# Tuning a nanobody against a NIPSNAP domain-containing protein

The target, a NIPSNAP domain-containing protein: MIVDHRVYTIRPTRVADWVALYREKGYPLQERYLGRCLGWYVPVEGRHDQVVHLWAYEDQADRERRRAALYADPDWQAYLAEMKRADLLLTMENRILAPTDFSPVP

The starting nanobody, numbered sequentially along its chain: EVQLVESGGGLVQAGGSLRLSCAASGFTFYFYLMGWYRQAPGKQRVVVASITVNGNTKYPDSVKGRFTISRDNAKNTVYLQMNSLKPEDTAVYYCAKESALKLIEFDHWGQGTQVTVSS

Predicted complex (target, then binder):
Amino acid sequence: MIVDHRVYTIRPTRVADWVALYREKGYPLQERYLGRCLGWYVPVEGRHDQVVHLWAYEDQADRERRRAALYADPDWQAYLAEMKRADLLLTMENRILAPTDFSPVP
Amino acid sequence: EVQLVESGGGLVQAGGSLRLSCAASGFTFYFYLMGWYRQAPGKQRVVVASITVNGNTKYPDSVKGRFTISRDNAKNTVYLQMNSLKPEDTAVYYCAKESALKLIEFDHWGQGTQVTVSS
């Protein structure tokens, strides 16, 4: 099992706008195609201009197949075009993590 | 080896209820979309319920509001609660697993369980 830990930086004051568009058009596609969503968060303290989300997969090949299927969906391409026009996303960072043997199982 | 074993079918009067179960093994259950389809004699199979790894459910209009799919990831089990059954629900019901290679498509199913609804 691997975990894709993702952190996006959103234009200041616009996190709610990004979340609204994502909730309506982005998340329904990601939850259908990607692995198991372990959580979707906004920071309460610290960097208030970020969103944090984690996705579990069987392995890297599983992640690659699921992401390829997502990006082949025309609705996902339409969402990406809409998000690009909205110009809300500044940066995307991720890390691929492996759980320890004492990690709570998802 | 992937195995899906359906149970809970039988004969029921119209308006009645049945709960189908599907025991899954041979794969990491909680990473796959699961579904139920049915097939009446001489008809094409029809998906009647699906549930994503994240718990989102979908139903065709013909069963929406009457059928409920659920999953228990601790028991590797998928359920189909069927309420307000009609004679047109008579079919063999199959549990299905999403393909690892062609997502959204099913690539494994069980032996099926017969549901017969009498008027």

Every structure and outcome described here is a computed prediction, and none comes from a binding measurement.

## Design 1: positions 53 and 101

Combining V to A at position 53 in CDR2 with L to A at position 101 in CDR3 is predicted to be beneficial. The binder's V53 rests against target R36, which A53 only grazes. Its L101 brushes target R65, while A101 has no lasting partner. These reduced contacts do not explain the gain, but both alanines carry forward into the running best.

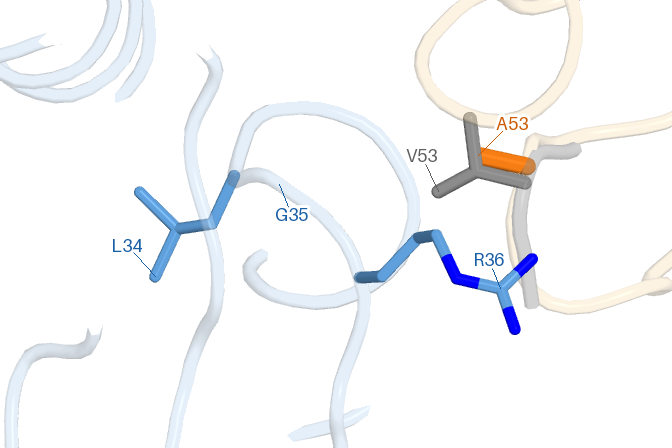
V to A at position 53 near target L34, G35 and R36, with the old side chain gray, the new one orange and target residues blue. Throughout, dashed lines are the polar contacts of just the one model drawn; the text follows the consensus of the predictions, so the two can differ.

## Design 2: positions 52 and 58

With T to H at position 52 and K to D at position 58, both in CDR2, the design ranks far lower. The binder's T52 hydrogen-bonds to target E31, and its K58 lies near the similarly charged target R32. The substituted nanobody cannot be placed reliably. Aspartate should relieve the repulsion, so histidine is the likelier problem, though the pair does not separate them.

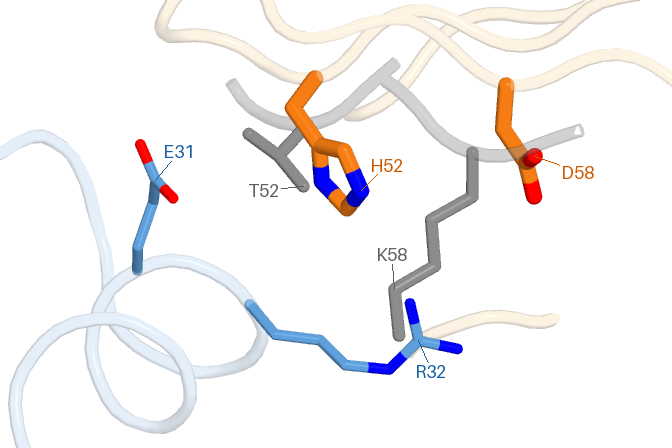
T to H at position 52 and K to D at position 58, with target E31 and R32.

## Design 3: position 32

Y to I at position 32 in CDR1 is predicted to be neutral and is not kept. The tyrosine lies against target E58 and hydrogen-bonds to it, whereas isoleucine merely skims target R66. Binder A100 also loses its backbone hydrogen bond to target R65, and binder I104 its contact with target R32. Why these losses cost so little is unclear.

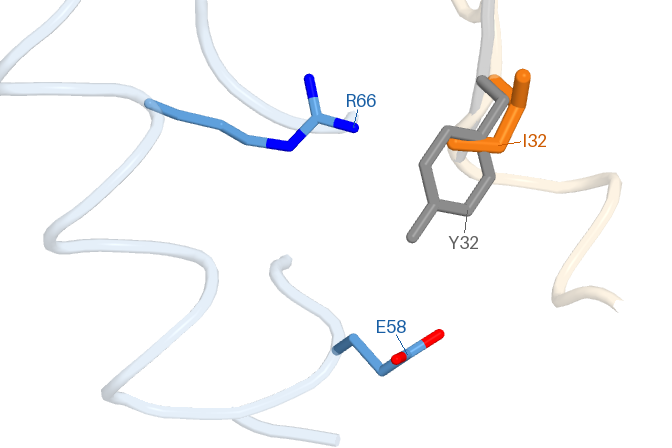
Y to I at position 32, with target E58 and R66.

## Design 4: positions 100 and 103

In CDR3, A to D at position 100 and L to Q at position 103 are together predicted to be deleterious. The backbone hydrogen bond from binder A100 to target R65 dwindles to a faint contact. Binder L103 leans on target R66, but Q103 only just reaches target A69. Either loss could loosen the loop's hold on this helix, and the running best stands.

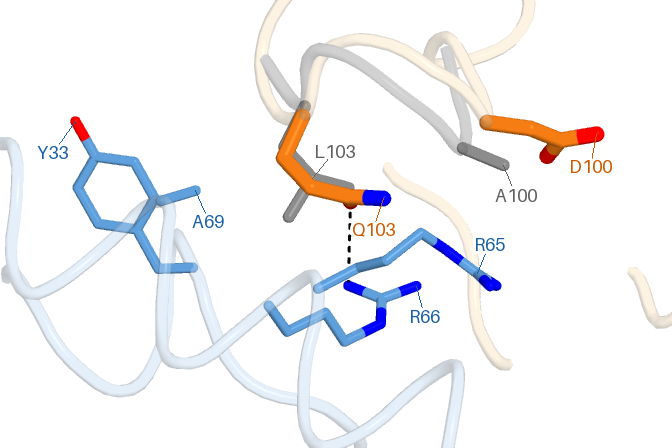
L to Q at position 103 and A to D at position 100, with target Y33, R65, R66 and A69.

## Design 5: positions 54 and 100

Pairing N to I at position 54 with A to D at position 100 ranks far lower. In CDR2, N54 hydrogen-bonds to the target backbone at E31, G35 and C37, something an isoleucine side chain cannot do. No trustworthy complex emerges. Losing the amide is a plausible cause, although the aspartate may also disturb the binder's backbone bond to target R65.

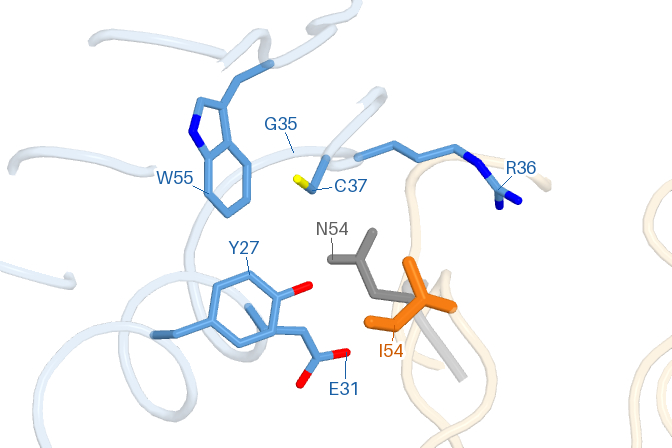
N to I at position 54, with target residues including E31, G35 and C37.

## Design 6: position 103

L to P at position 103 ranks higher and joins the running best. Proline preserves this CDR3 position's contact with target R66 and also settles against target A69, about a helical turn away. Its compact ring probably fits the helix surface better, and its restricted backbone may steady the loop. As the only substitution, it can take the credit.

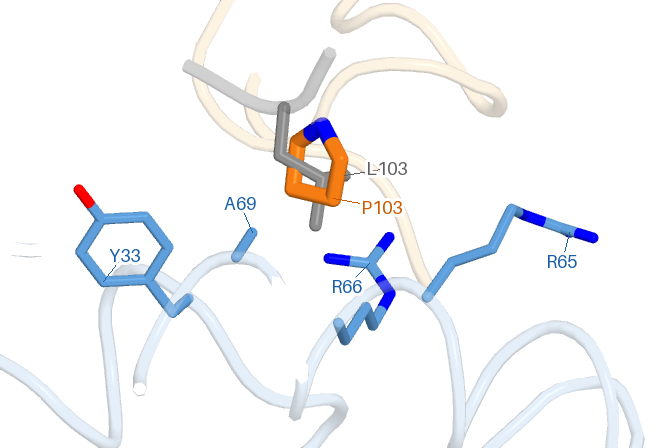
L to P at position 103, with target Y33, R65, R66 and A69.

## Design 7: positions 30 and 53

Y to L at position 30 in CDR1, together with A to L at position 53, leaves the ranking about level. Binder L30 lies along target R36, as the tyrosine does. Binder L53 fits against target G35 and R36 more fully than alanine, and binder N54 gains contact with target E31. The added packing brings no predicted advantage, so neither leucine is retained.

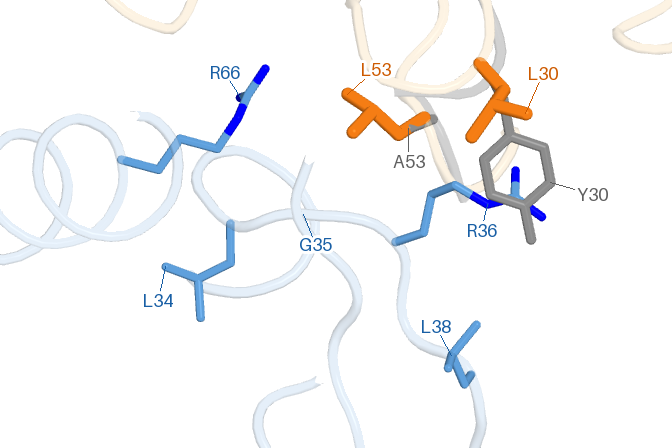
A to L at position 53 and Y to L at position 30, with target residues including G35 and R36.

## Design 8: positions 33 and 54

L to Q at position 33 in CDR1 plus N to Y at position 54 is predicted to be strongly deleterious. Binder L33 sits against target R32, which glutamine hardly reaches. Binder Y54 presses on target E31, R36 and C37 and retains a hydrogen bond to the C37 backbone, but the bonds to E31 and G35 disappear. Aromatic packing may be a poor replacement for them, though Q33 could share the blame.

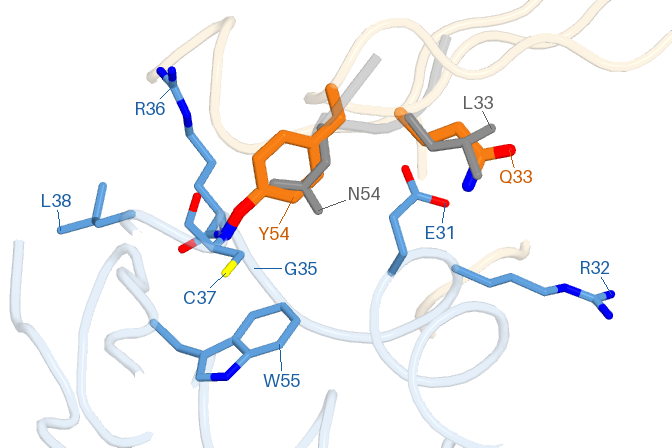
N to Y at position 54 and L to Q at position 33, with target residues including E31, R32, G35 and C37.

## Design 9: positions 50 and 100

The predicted effect of S to V at position 50 in CDR2 and A to Q at position 100 is neutral, and neither is kept. Valine gives up the serine's marginal contact with target R32. Glutamine maintains the hydrogen bond to target R65, which uses the binder's backbone and so need not depend on an alanine side chain.

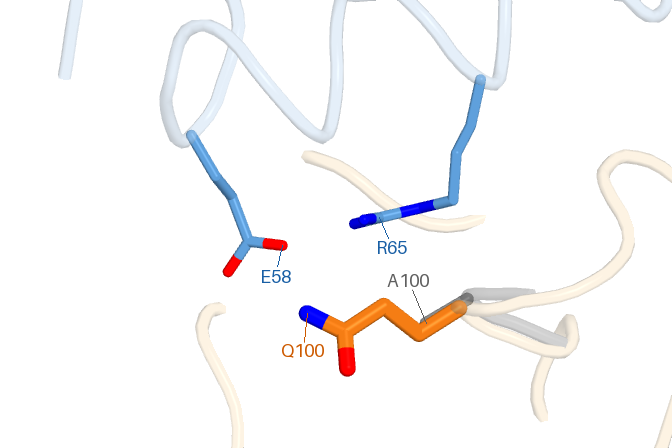
A to Q at position 100, with target E58 and R65.

## Design 10: positions 30 and 104

A design with Y to G at position 30 and I to V at position 104 ranks alongside the running best without replacing it. Glycine surrenders most of the contact with target R36, suggesting that the aromatic ring is dispensable. In CDR3, the shorter but still hydrophobic V104 continues to nestle against target R32 and Y33. Binder N54 picks up packing with target C37.

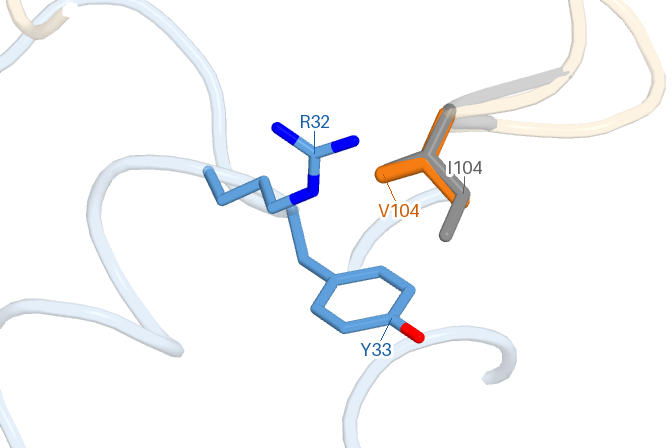
I to V at position 104, with target R32 and Y33.

## Design 11: position 28

T to K at position 28 in CDR1 is predicted to be neutral and is left behind. In the running best, threonine makes only glancing contact with target E58. Lysine lies more fully against it, yet forms no salt bridge. Placing opposite charges near each other does not guarantee a gain, perhaps because water competes for both.

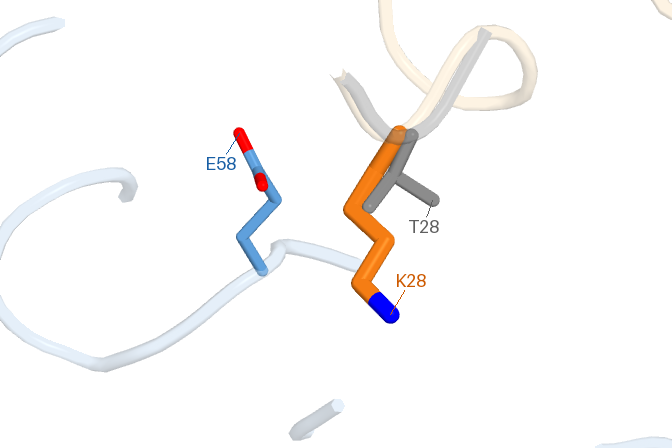
T to K at position 28, with target E58.

## Design 12: positions 52 and 104

T to V at position 52 with I to T at position 104 ranks far lower. Valine resembles threonine in shape and still meets target E31 and R32, but has no hydroxyl to bond with E31. Binder N54 also loses its bonds to the target backbone at E31 and G35. New contacts from binder Y30 to target M1 and binder N54 to target C37 do not compensate.

The T52 hydroxyl may therefore help organize CDR2. However, binder T104, though still against target R32 and Y33, adds polarity that could also contribute.

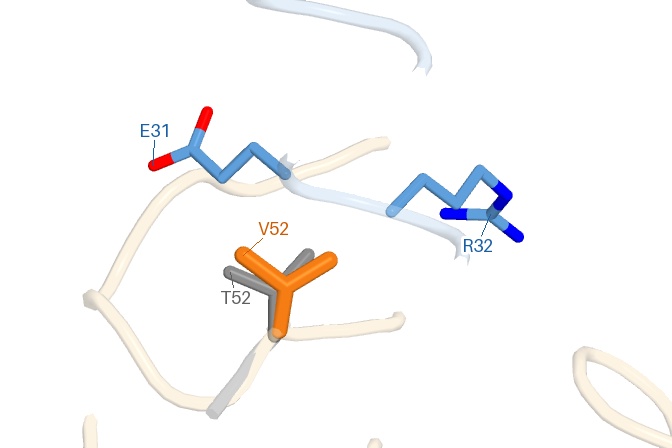
T to V at position 52, with target E31 and R32.

## Design 13: position 56

N to K at position 56 in CDR2 makes little difference to the ranking, so asparagine stays. Lysine remains against target E31 but loses the hydrogen bond to it, while binder N54 gains packing with that glutamate. The bond from position 56 appears expendable, at least when the replacement is positively charged.

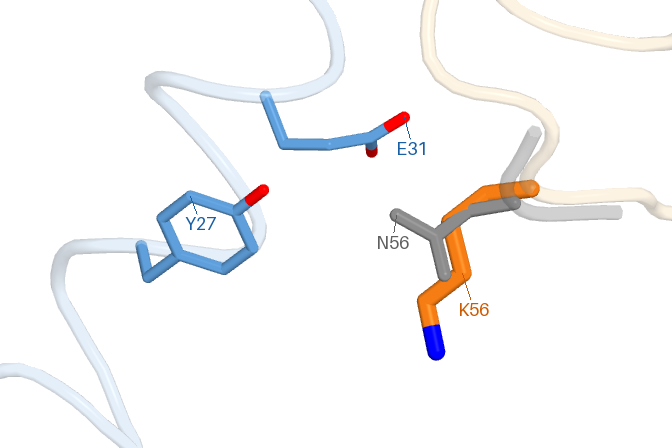
N to K at position 56, with target Y27 and E31.

## Design 14: positions 33 and 54

Together, L to G at position 33 and N to L at position 54 are predicted to be strongly deleterious. The bound arrangement is too uncertain to read new contacts from. Glycine removes the side chain that meets target R32, and leucine, although close to asparagine in size, cannot reproduce its bonds to the target backbone. This again points to the amide without isolating it.

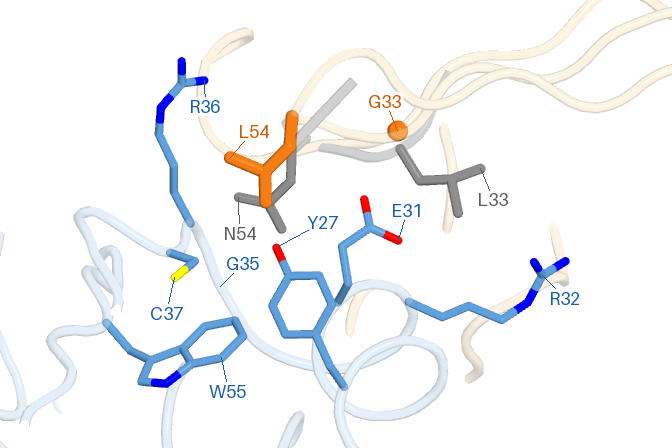
N to L at position 54 and L to G at position 33, with target residues including E31, R32, G35 and C37.

## Design 15: positions 30, 33 and 58

Y to R at position 30, L to A at position 33 and K to E at position 58 rank higher as a set, and all enter the running best. Binder R30 stays against target R36 despite their like charges and adds a hydrogen bond to the backbone of target P106. Binder A33 and E58 both give up contact with target R32, while binder N54 gains packing with target E31.

Removing the repulsion between binder K58 and target R32 may help, as may the new bond, but their shares cannot be separated.

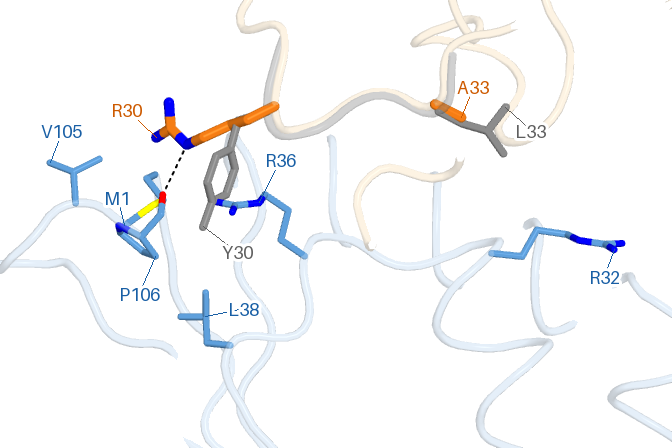
Y to R at position 30 and L to A at position 33, with target residues including R32, R36 and P106.

## Design 16: position 30

R to E at position 30 is predicted to be neutral, and arginine is retained. Glutamate replaces the repulsion from target R36 with a salt bridge but forfeits the bond to target P106. These effects may cancel, or the position may simply matter little.

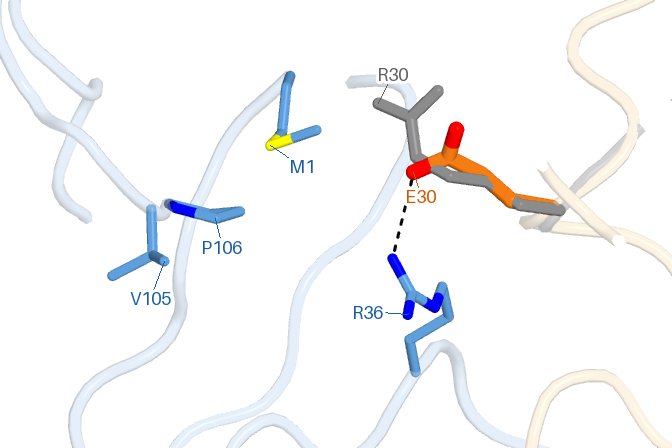
R to E at position 30, with target M1, R36, V105 and P106.

## Design 17: positions 52 and 56

With T to Y at position 52 and N to D at position 56, the design ranks far lower. Both original side chains hydrogen-bond to target E31, and the substituted nanobody finds no dependable placement. Tyrosine may crowd the site, while aspartate would put a negative charge beside the target's glutamate. Neither is carried forward.

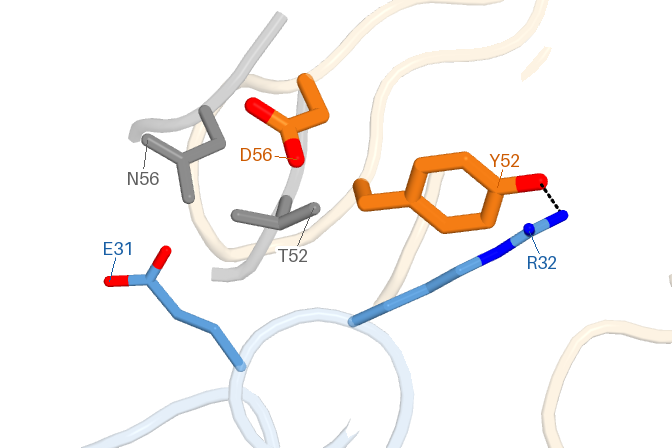
T to Y at position 52 and N to D at position 56, with target E31 and R32.

## What this target wants from a binder

The best overall is design 15: EVQLVESGGGLVQAGGSLRLSCAASGFTFRFYAMGWYRQAPGKQRVVVASITANGNTEYPDSVKGRFTISRDNAKNTVYLQMNSLKPEDTAVYYCAKESAAKPIEFDHWGQGTQVTVSS

It ranks far higher than the start, with a confidently predicted interface. It carries Y to R at position 30, L to A at positions 33 and 101, V to A at position 53, K to E at position 58 and L to P at position 103.

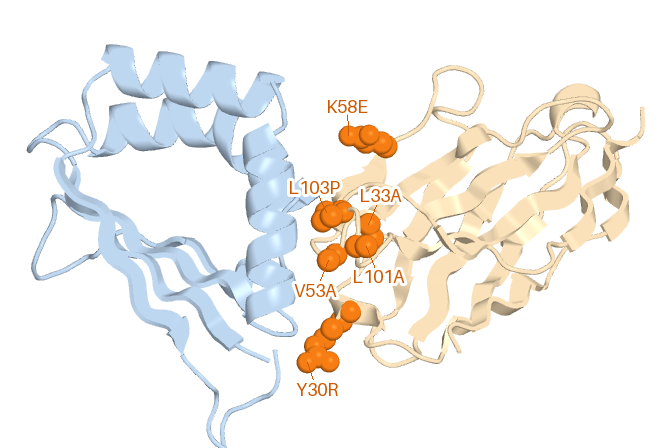
The final complex, with the target pale blue, the binder pale orange and side chains that differ from the start as orange spheres.

The predictions favor small hydrogen-bonding side chains in CDR2: T52 facing target E31, and N54 engaging the target backbone at E31, G35 and C37. Every design replacing either ranks far lower, though always alongside another substitution. Bulky or purely hydrophobic replacements there are best avoided.

In CDR3, the predictions favor proline at 103 against target R66 and A69, a backbone bond from position 100 to target R65, and isoleucine or valine at 104 against target R32 and Y33. Aspartate at 100 appears only in lower-ranking designs.

Binder F31 contacts target M1, R36 and A56 through E58, and binder E98 forms a salt bridge with target R66. Both look central, but neither is varied. Binder position 30 accepts diverse side chains, alanine suffices at 33, 53 and 101, and a positive charge at 58, near target R32, is probably worth avoiding. Overall, the predictions favor preserving the CDR2 hydrogen bonds and fitting CDR3 to the target helix over simply adding contact.